An arginine near the end of a helix, with valine and threonine side chains close by, set a positive charge beside the largely nonpolar centre of the site studied here. The target was a sulphate transporter/antisigma-factor antagonist from Modestobacter, possibly a single domain of it, and the binder was a helical miniprotein of 66 residues.

Target sequence: MAVTCPVGPGGRPTGAEPVPRLLTDPVDASGPRTSQVTVGRQLVAGRAAEIHSVVDEALRTDPAVLRLRLHEVELFDAAGVGLLLRLQAQARRQGTDLVCSGPPRRLVAVLHRTGAVHLLTVVA

Starting binder sequence: SFTEEERKIYELMGKDDDYFAEAFRLLERLEEKTPNDEDWKKLRPRLRAKLEKKFHKRLEKVIEEV

Structure prediction before any mutation:
């Protein structure tokens, strides 16, 4: 891994907002092949193309499981929730199990109130 | 003319409660069946777009409430 952290005390700002990103570190070599994507702070219309692009990259390797990590989400709108359903359908069409992990309480409430929880695999 | 599954999706979109999960599941089954009919290949994206549009409005309402 060639990621250099240029920041130390008194160095460059480190306050960059979390962005959608693919995790390349395998969680467990003995389990099903899993790609992981962390969505970042905003699950909203303005981030939808960026999130989708990262998921497209994650799906290119044809994983058995795609874990969509939602624990950083602080802001979401209707377009963002709708994107989750589009991503689930996309993964299903190629045989990948999509798993949404760690959604905040407000997002869980929306998923239950709309019935979307029944279309997704949601874990803590 | 509608298929039976297409007709069911339109009927579900007319209901008030929890219809979206069933409608999306039915739509997915239709999309998996992929008939050789060119009309279906054009209809499928339109039907998904219509369902997604109605669901988007439902989501906006629920998000405002929670």
């Amino acid at each position: 891994m060639a990621v250099t952290c240029p920041v130390g005390p008194g160095g460059r700002p480190t306050g960059a907002e979390p962005v959608p990103r693919l995790l390349t570190d395998p969680v467990d070599a003995s389990g099903p092949r899993t790609s992981q994507v962390t969505v970042g702070r905003q699950l909203v219309a303005g981030r939808a193309a960026e999130i989708h692009s990262v998921v497209d990259e994650a799906l290119r390797t044809d994983p058995a499981v795609l874990r969509l990590r939602l624990h950083e989400v602080e802001l979401f709108d209707a377009a963002g929730v709708g994107l989750l359903l589009r991503l689930q359908a996309q993964a299903r069409r190629q045989g990948t199990d999509l798993v949404c992990s760690g959604p905040p309480r407000r997002l869980v409430a929306v998923l239950h109130r709309t019935g979307a929880v029944h279309l997704l695999t949601v874990v803590a | 003319s509608f298929t039976e599954e297409e007709r069911k999706i339109y009927e579900l979109m007319g209901k008030d409660d929890d219809y979206f999960a069933e409608a999306f599941r039915l739509l997915e089954r239709l999309e998996e069946k992929t008939p050789n009919d060119e009309d279906w290949k054009k209809l499928r994206p339109r039907l998904r777009a219509k369902l997604e549009k109605k669901f988007h409005k439902r989501l906006e309402k629920v998000i405002e409430e929670v």

All structures were computed, so every effect on binding was a prediction and not a measurement.

In the starting model, the binder's third helix laid Phe55, His56, Leu59, Val62 and Ile63 across a target surface that included Ala78, Val81, Leu85, Val110 and Thr114. From the second helix, binder Ala21 and Phe24 met target Leu119. Binder Glu32, Glu52 and Glu65 formed salt bridges with target Arg92, Arg86 and Arg113, respectively. Every substitution was made in the binder, and each variant was compared with its parent, the best design up to that point.

## Variant 1: positions 62 and 65

The variant carrying Val62→Tyr and Glu65→Gln was predicted to bind far more weakly than the parent. Val62 had nestled against target Val110, Arg113 and Thr114, while Glu65 paired with Arg113. The variant could not be placed reliably on the target. Tyrosine may have been too large for the valine's space, although the simultaneous loss of charge prevented a clean attribution.

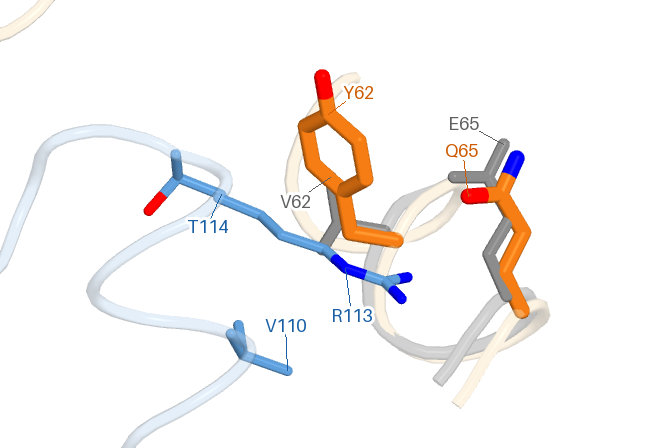
Val62→Tyr and Glu65→Gln near target Val110, Arg113 and Thr114, with old side chains in gray, new ones in orange and target residues in blue. These views use one predicted model apiece and draw its polar contacts as dashes; only those that persist from model to model count as bonds in the text.

## Variant 2: positions 52, 56 and 65

With Glu52→Lys, His56→Phe and Glu65→Lys, the modelled binder seemed to bind much less strongly. The salt bridges to target Arg86 and Arg113 disappeared, and Phe56 kept target Ala78 but lost Ala79. Placing lysines opposite arginines was the likeliest cause, and a new hydrogen bond from binder Arg58 to the backbone of target Arg113 did not compensate.

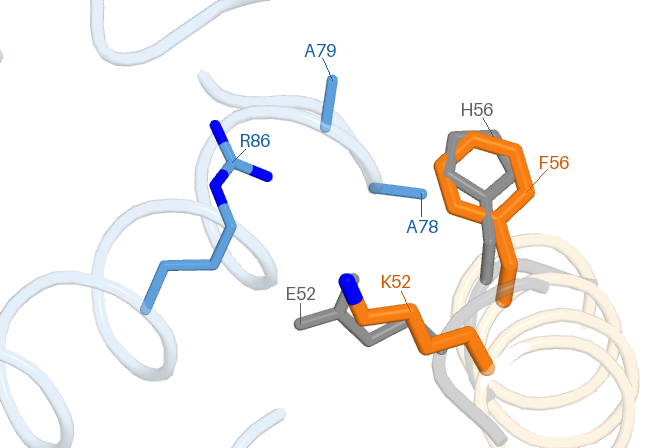
His56→Phe and Glu52→Lys near target Ala78, Ala79 and Arg86.

## Variant 3: positions 58 and 65

For Arg58→Ile with Glu65→Asp, the computed verdict was an impaired binder. Asp65 preserved the salt bridge to target Arg113, and position 58 remained marginal to the interface. Binder Leu59 lost target Thr114, while binder Ala21 gained target Gly115. The shorter acid may have strained the fit, but neither substitution was tested alone.

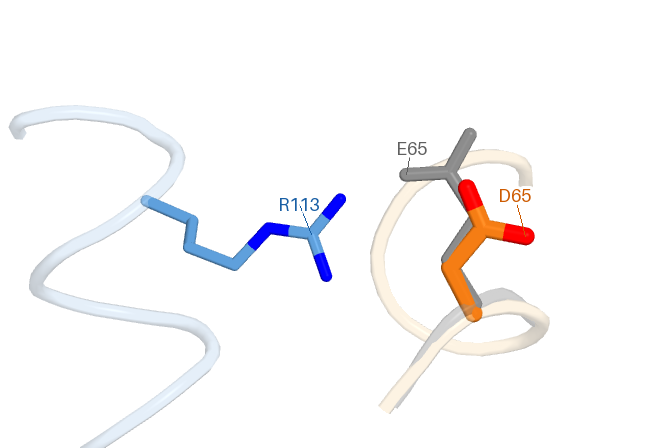
Glu65→Asp beside target Arg113.

## Variant 4: positions 48 and 60

Given Arg48→Tyr and Glu60→Phe, the binder was expected to bind far worse. No dependable binding mode emerged. Since Arg48 had made no consistent contact and Glu60 had only grazed target Ala78, the contacts did not explain so large a change.

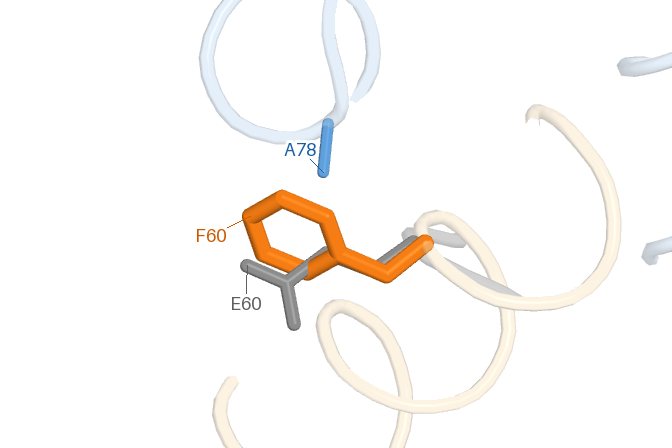
Glu60→Phe near target Ala78.

## Variant 5: positions 18, 24 and 25

Modelling Asp18→Glu, Phe24→Leu and Arg25→Lys suggested impaired binding. Arg25 had rested on target His118 and hydrogen-bonded to its backbone, whereas Lys25 lay against target Leu119. Leu24 still reached Leu119, and Glu18 lost a faint contact with target Arg113. Binder Ala21 moved from Leu119 to target Gly115, and binder Phe55 gained target Ala116. Losing the arginine's hydrogen bond was one plausible cost.

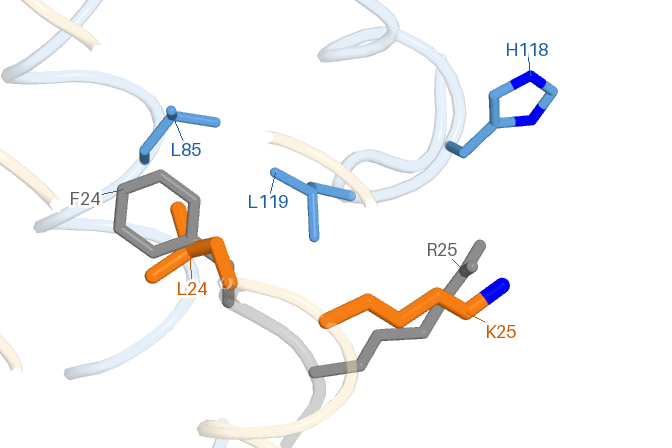
Arg25→Lys and Phe24→Leu near target Leu85, His118 and Leu119.

## Variant 6: positions 25 and 28

The Arg25→Asp and Glu28→Gln variant had weaker predicted binding than the parent. Like lysine, Asp25 gave up target His118 for Leu119, while Gln28 only skimmed target Gln88, Ala89 and Arg92. Gains elsewhere, including a hydrogen bond from binder Arg58 to the backbone of target Arg113, were insufficient. Both replacements of Arg25 thus accompanied a decline, suggesting that its reach and hydrogen bonding were useful.

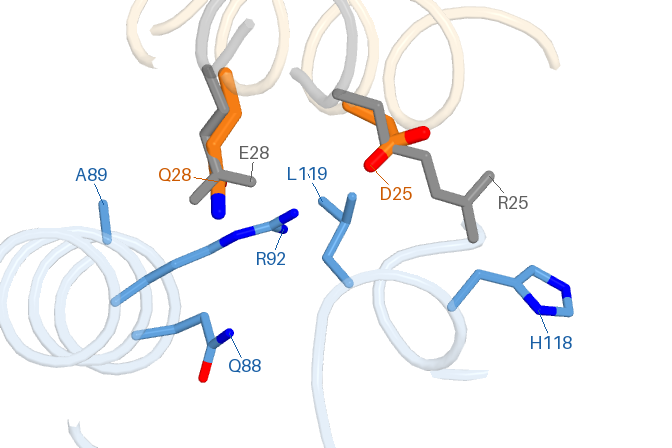
Glu28→Gln and Arg25→Asp near target Gln88, Ala89, Arg92, His118 and Leu119.

## Variant 7: positions 8, 15 and 28

Lys8→Arg, Lys15→Ala and Glu28→Asn gave a variant that seemed, by computation, to bind about as strongly as the parent. Positions 8 and 15 lay away from the target, and Asn28 remained peripheral. A new salt bridge between binder Glu31 and target Arg93 brought no evident benefit, and the starting design remained the parent.

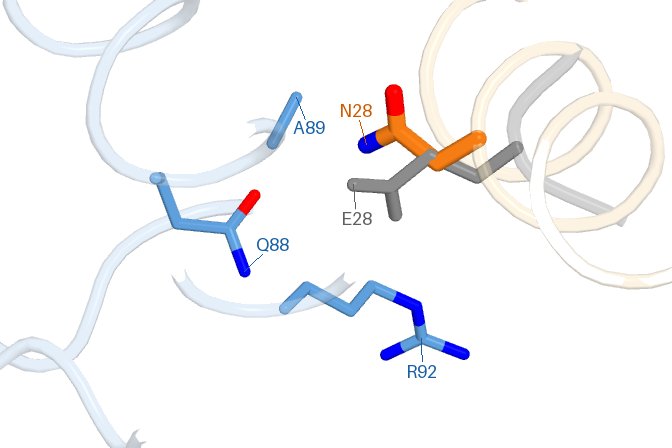
Glu28→Asn near target Gln88, Ala89 and Arg92.

## Variant 8: positions 20, 28 and 43

The predicted verdict on Phe20→Leu, Glu28→Asn and Leu43→Gln was an improved binder. Leu20 gave up a faint contact with target Thr114, Asn28 brushed target Leu119, and position 43 stayed off the interface. Binder Ala21 exchanged Leu119 for target Gly115, and binder Phe55 gained target Ala116. The helices may have settled more favorably, but the same shifts had appeared in variant 5, so contacts alone did not explain the gain. All three substitutions were carried forward.

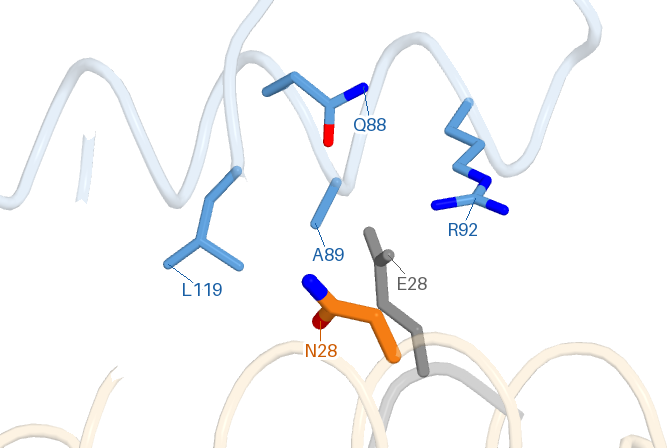
Glu28→Asn near target Gln88, Ala89, Arg92 and Leu119.

## Variant 9: positions 58 and 65

With Arg58→Ala and Glu65→Gln, the binder was expected to bind no differently from its new parent. Ala58 withdrew from the target, Gln65 replaced the salt bridge to target Arg113 with a hydrogen bond, and binder Val66 closed on target Val110. A neutral partner of glutamate's length apparently sufficed, which pointed to Tyr62 as the main difficulty in variant 1. The parent was kept.

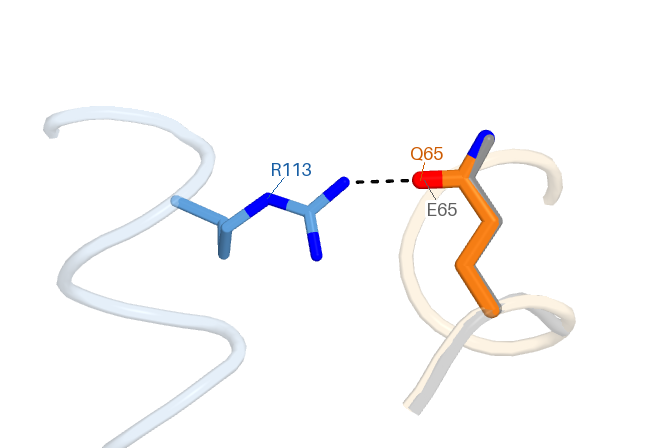
Glu65→Gln beside target Arg113.

## Variant 10: positions 28 and 45

In the model, Asn28→Glu and Pro45→Gly appeared to leave binding unaffected, and neither was adopted. The restored Glu28 formed a salt bridge with target Arg92, while position 45 remained out of contact. Again an extra peripheral ion pair brought no net gain, perhaps because water competes well for exposed charges. The result also suggested that Asn28 had not driven the improvement in variant 8.

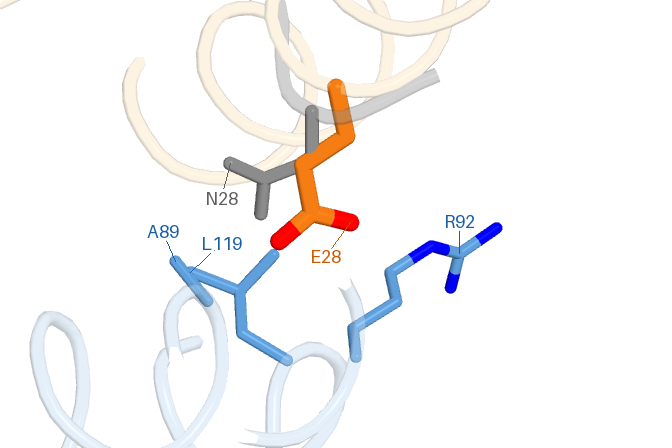
Asn28→Glu near target Ala89, Arg92 and Leu119.

## Variant 11: positions 24 and 66

Predicted binding of the Phe24→Leu and Val66→Trp variant was on par with that of the parent, which was retained. Leu24 kept target Leu119 but lost Leu85, and binder Phe55 lost target Thr114. Where the terminal valine had made only light contacts, Trp66 leaned on target Arg113 and made a backbone hydrogen bond with target Arg106. Either both substitutions were tolerated or their effects cancelled.

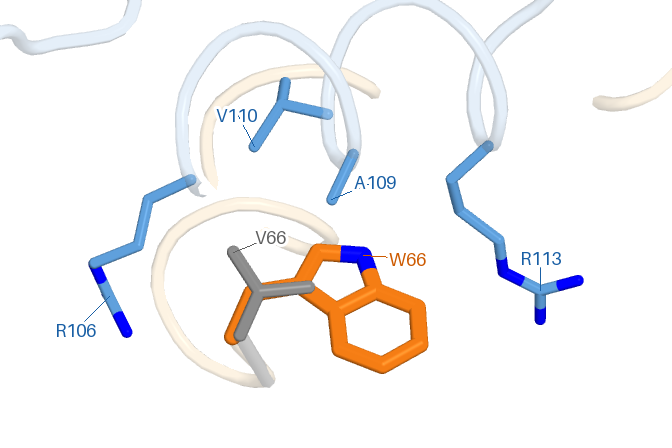
Val66→Trp near target Arg106, Ala109, Val110 and Arg113.

## Variant 12: positions 32, 52 and 63

The variant with Glu32→Gln, Glu52→Asp and Ile63→Gln seemed in the calculations to bind much less strongly. Gln32 traded its salt bridge with target Arg92 for a hydrogen bond, and Asp52 scarcely reached target Arg86. Ile63 had fitted among target Phe76, Asp77, Ala78 and Val110. Gln63 hydrogen-bonded to the backbone of Phe76 and Ala78 but lost Val110. These polar bonds probably could not repay the lost nonpolar packing and ion pairs, though the individual costs were unresolved.

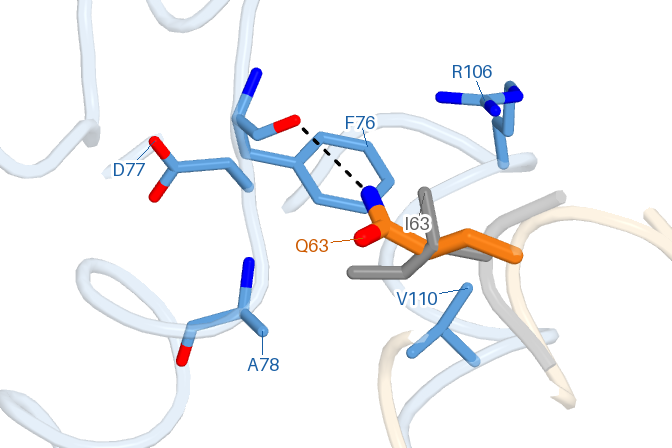
Ile63→Gln near target Phe76, Asp77, Ala78, Arg106 and Val110.

## Variant 13: positions 48, 55 and 66

For Arg48→Phe, Phe55→Thr and Val66→Trp, the computed verdict was a severely impaired binder. Its position on the target was uncertain. Phe55 had spanned target Leu85, Thr114 and Ala116, a surface that threonine could hardly cover. Trp66 had been tolerated earlier, but Phe48 remained suspect, because variant 4 had also combined an aromatic at position 48 with an unresolved complex.

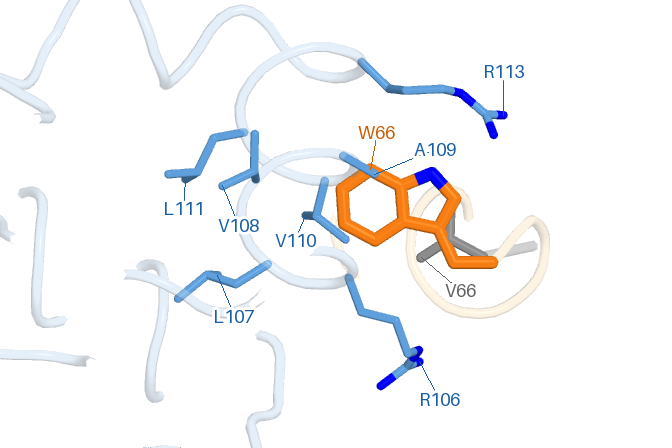
Val66→Trp, with the variant laid onto the parent's pose, near target Arg106, Leu107, Val108, Ala109, Val110, Leu111 and Arg113.

## Variant 14: positions 52, 59 and 65

Given Glu52→Asn, Leu59→Phe and Glu65→Phe, the binder was predicted to bind far worse. The salt bridges to target Arg86 and Arg113 were lost. Phe59 added target Val110 to the leucine's contacts with Ala78, Val81 and Thr114, but the binder shifted and its Ile63 lost Ala78 and Val110. The ring may have displaced its neighbour, compounding the loss of charge.

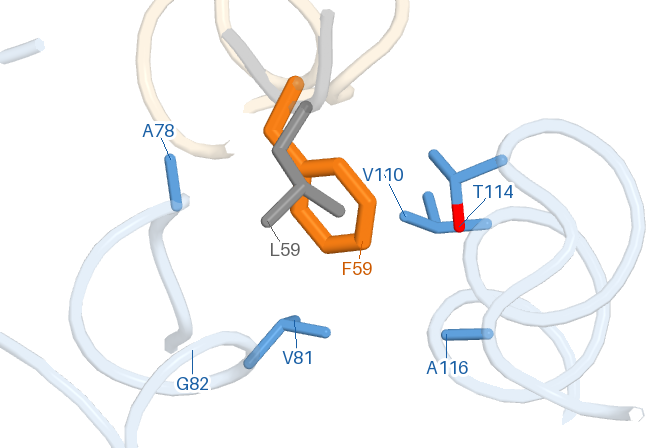
Leu59→Phe near target Ala78, Val81, Gly82, Val110, Thr114 and Ala116.

## Variant 15: positions 3 and 32

Modelling Thr3→Gln and Glu32→Asp indicated enhanced binding. Position 3 was clear of the target, Asp32 kept both the packing and the salt bridge with target Arg92, and binder Val66 settled onto target Val110. The shorter acid may have held the arginine with less flexibility, but the contacts changed too little to establish a cause. Both substitutions entered the new parent.

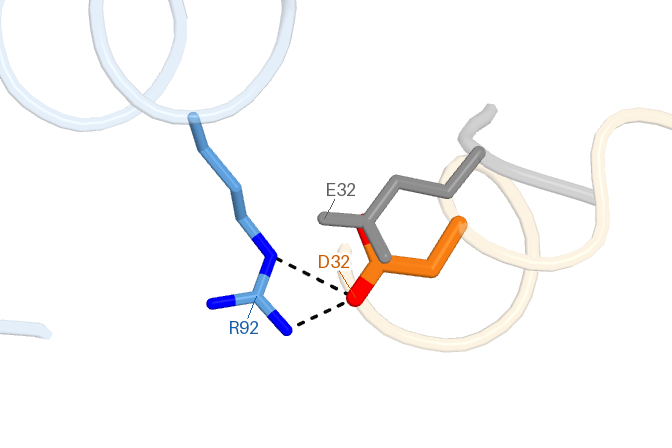
Glu32→Asp beside target Arg92.

## Variant 16: positions 59 and 66

The Leu59→Tyr and Val66→Arg variant was predicted to bind much more weakly than the parent. Tyr59 extended to target Asp77 and Val110, while Arg66 abandoned target Val110 and Arg113. Binder Ala21, Asp32 and His56 lost packing contacts, and binder Arg48 approached the like charge of target Arg93. As with phenylalanine, a ring at position 59 seemed to touch more of the target while unsettling the wider fit. The added positive charge may also have contributed.

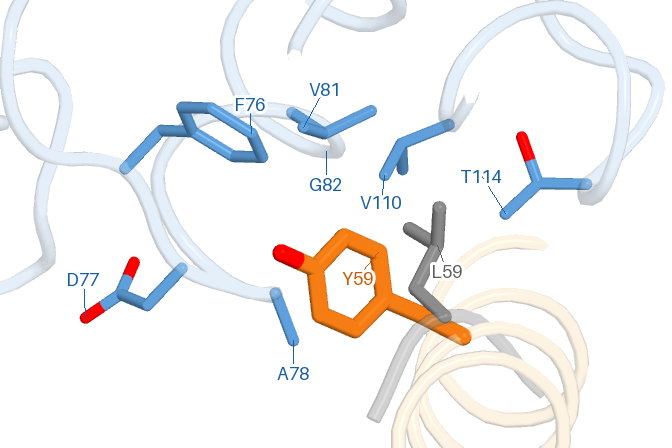
Leu59→Tyr near target Phe76, Asp77, Ala78, Val81, Gly82, Val110 and Thr114.

## The final design and the demands of the site

The best design overall was variant 15, which differed from the start by Thr3→Gln, Phe20→Leu, Glu28→Asn, Glu32→Asp and Leu43→Gln. Its interface was modelled with confidence, and its predicted binding was far stronger than that of the starting design.

Final binder sequence: SFQEEERKIYELMGKDDDYLAEAFRLLNRLEDKTPNDEDWKKQRPRLRAKLEKKFHKRLEKVIEEV

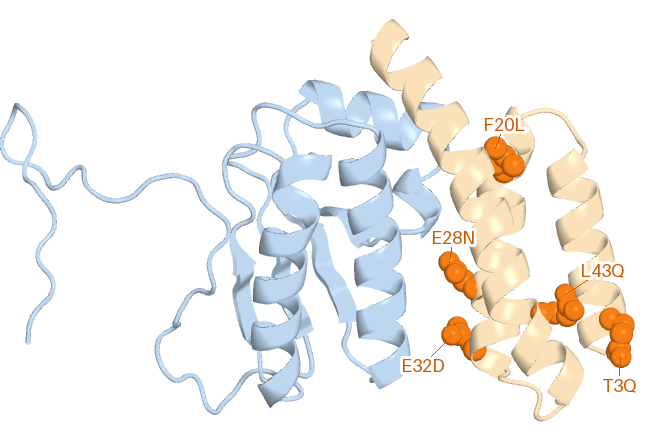
The final complex, with the target in pale blue, the binder in pale orange and side chains that differ from the start as orange spheres.

The predictions favored a closely fitted, mostly nonpolar face on the binder's third helix, although its positions were only ever changed alongside others. This face comprised a large hydrophobe, Phe55, over target Leu85, Thr114 and Ala116, and aliphatic Leu59, Val62 and Ile63 across target Ala78, Val81, Val110 and Thr114. Binder His56 covered target Ala78 and Ala79. On the second helix, binder Ala21 met target Gly115, and phenylalanine or leucine at position 24 met target Leu119. Arg25 appeared worth keeping, even though its bond to target His118 did not persist in the final model.

Around this core, the models favored partners for the target's arginines: an acid at binder position 32 for Arg92, the full reach of Glu52 for Arg86, and glutamate or glutamine at position 65 for Arg113. Extra peripheral salt bridges offered no evident advantage. The combinations to avoid, by these predictions, were those that placed positive charge opposite the arginines, small or polar residues at positions 55 and 63, or aromatic rings at positions 59 and 62 and possibly 48 and 60.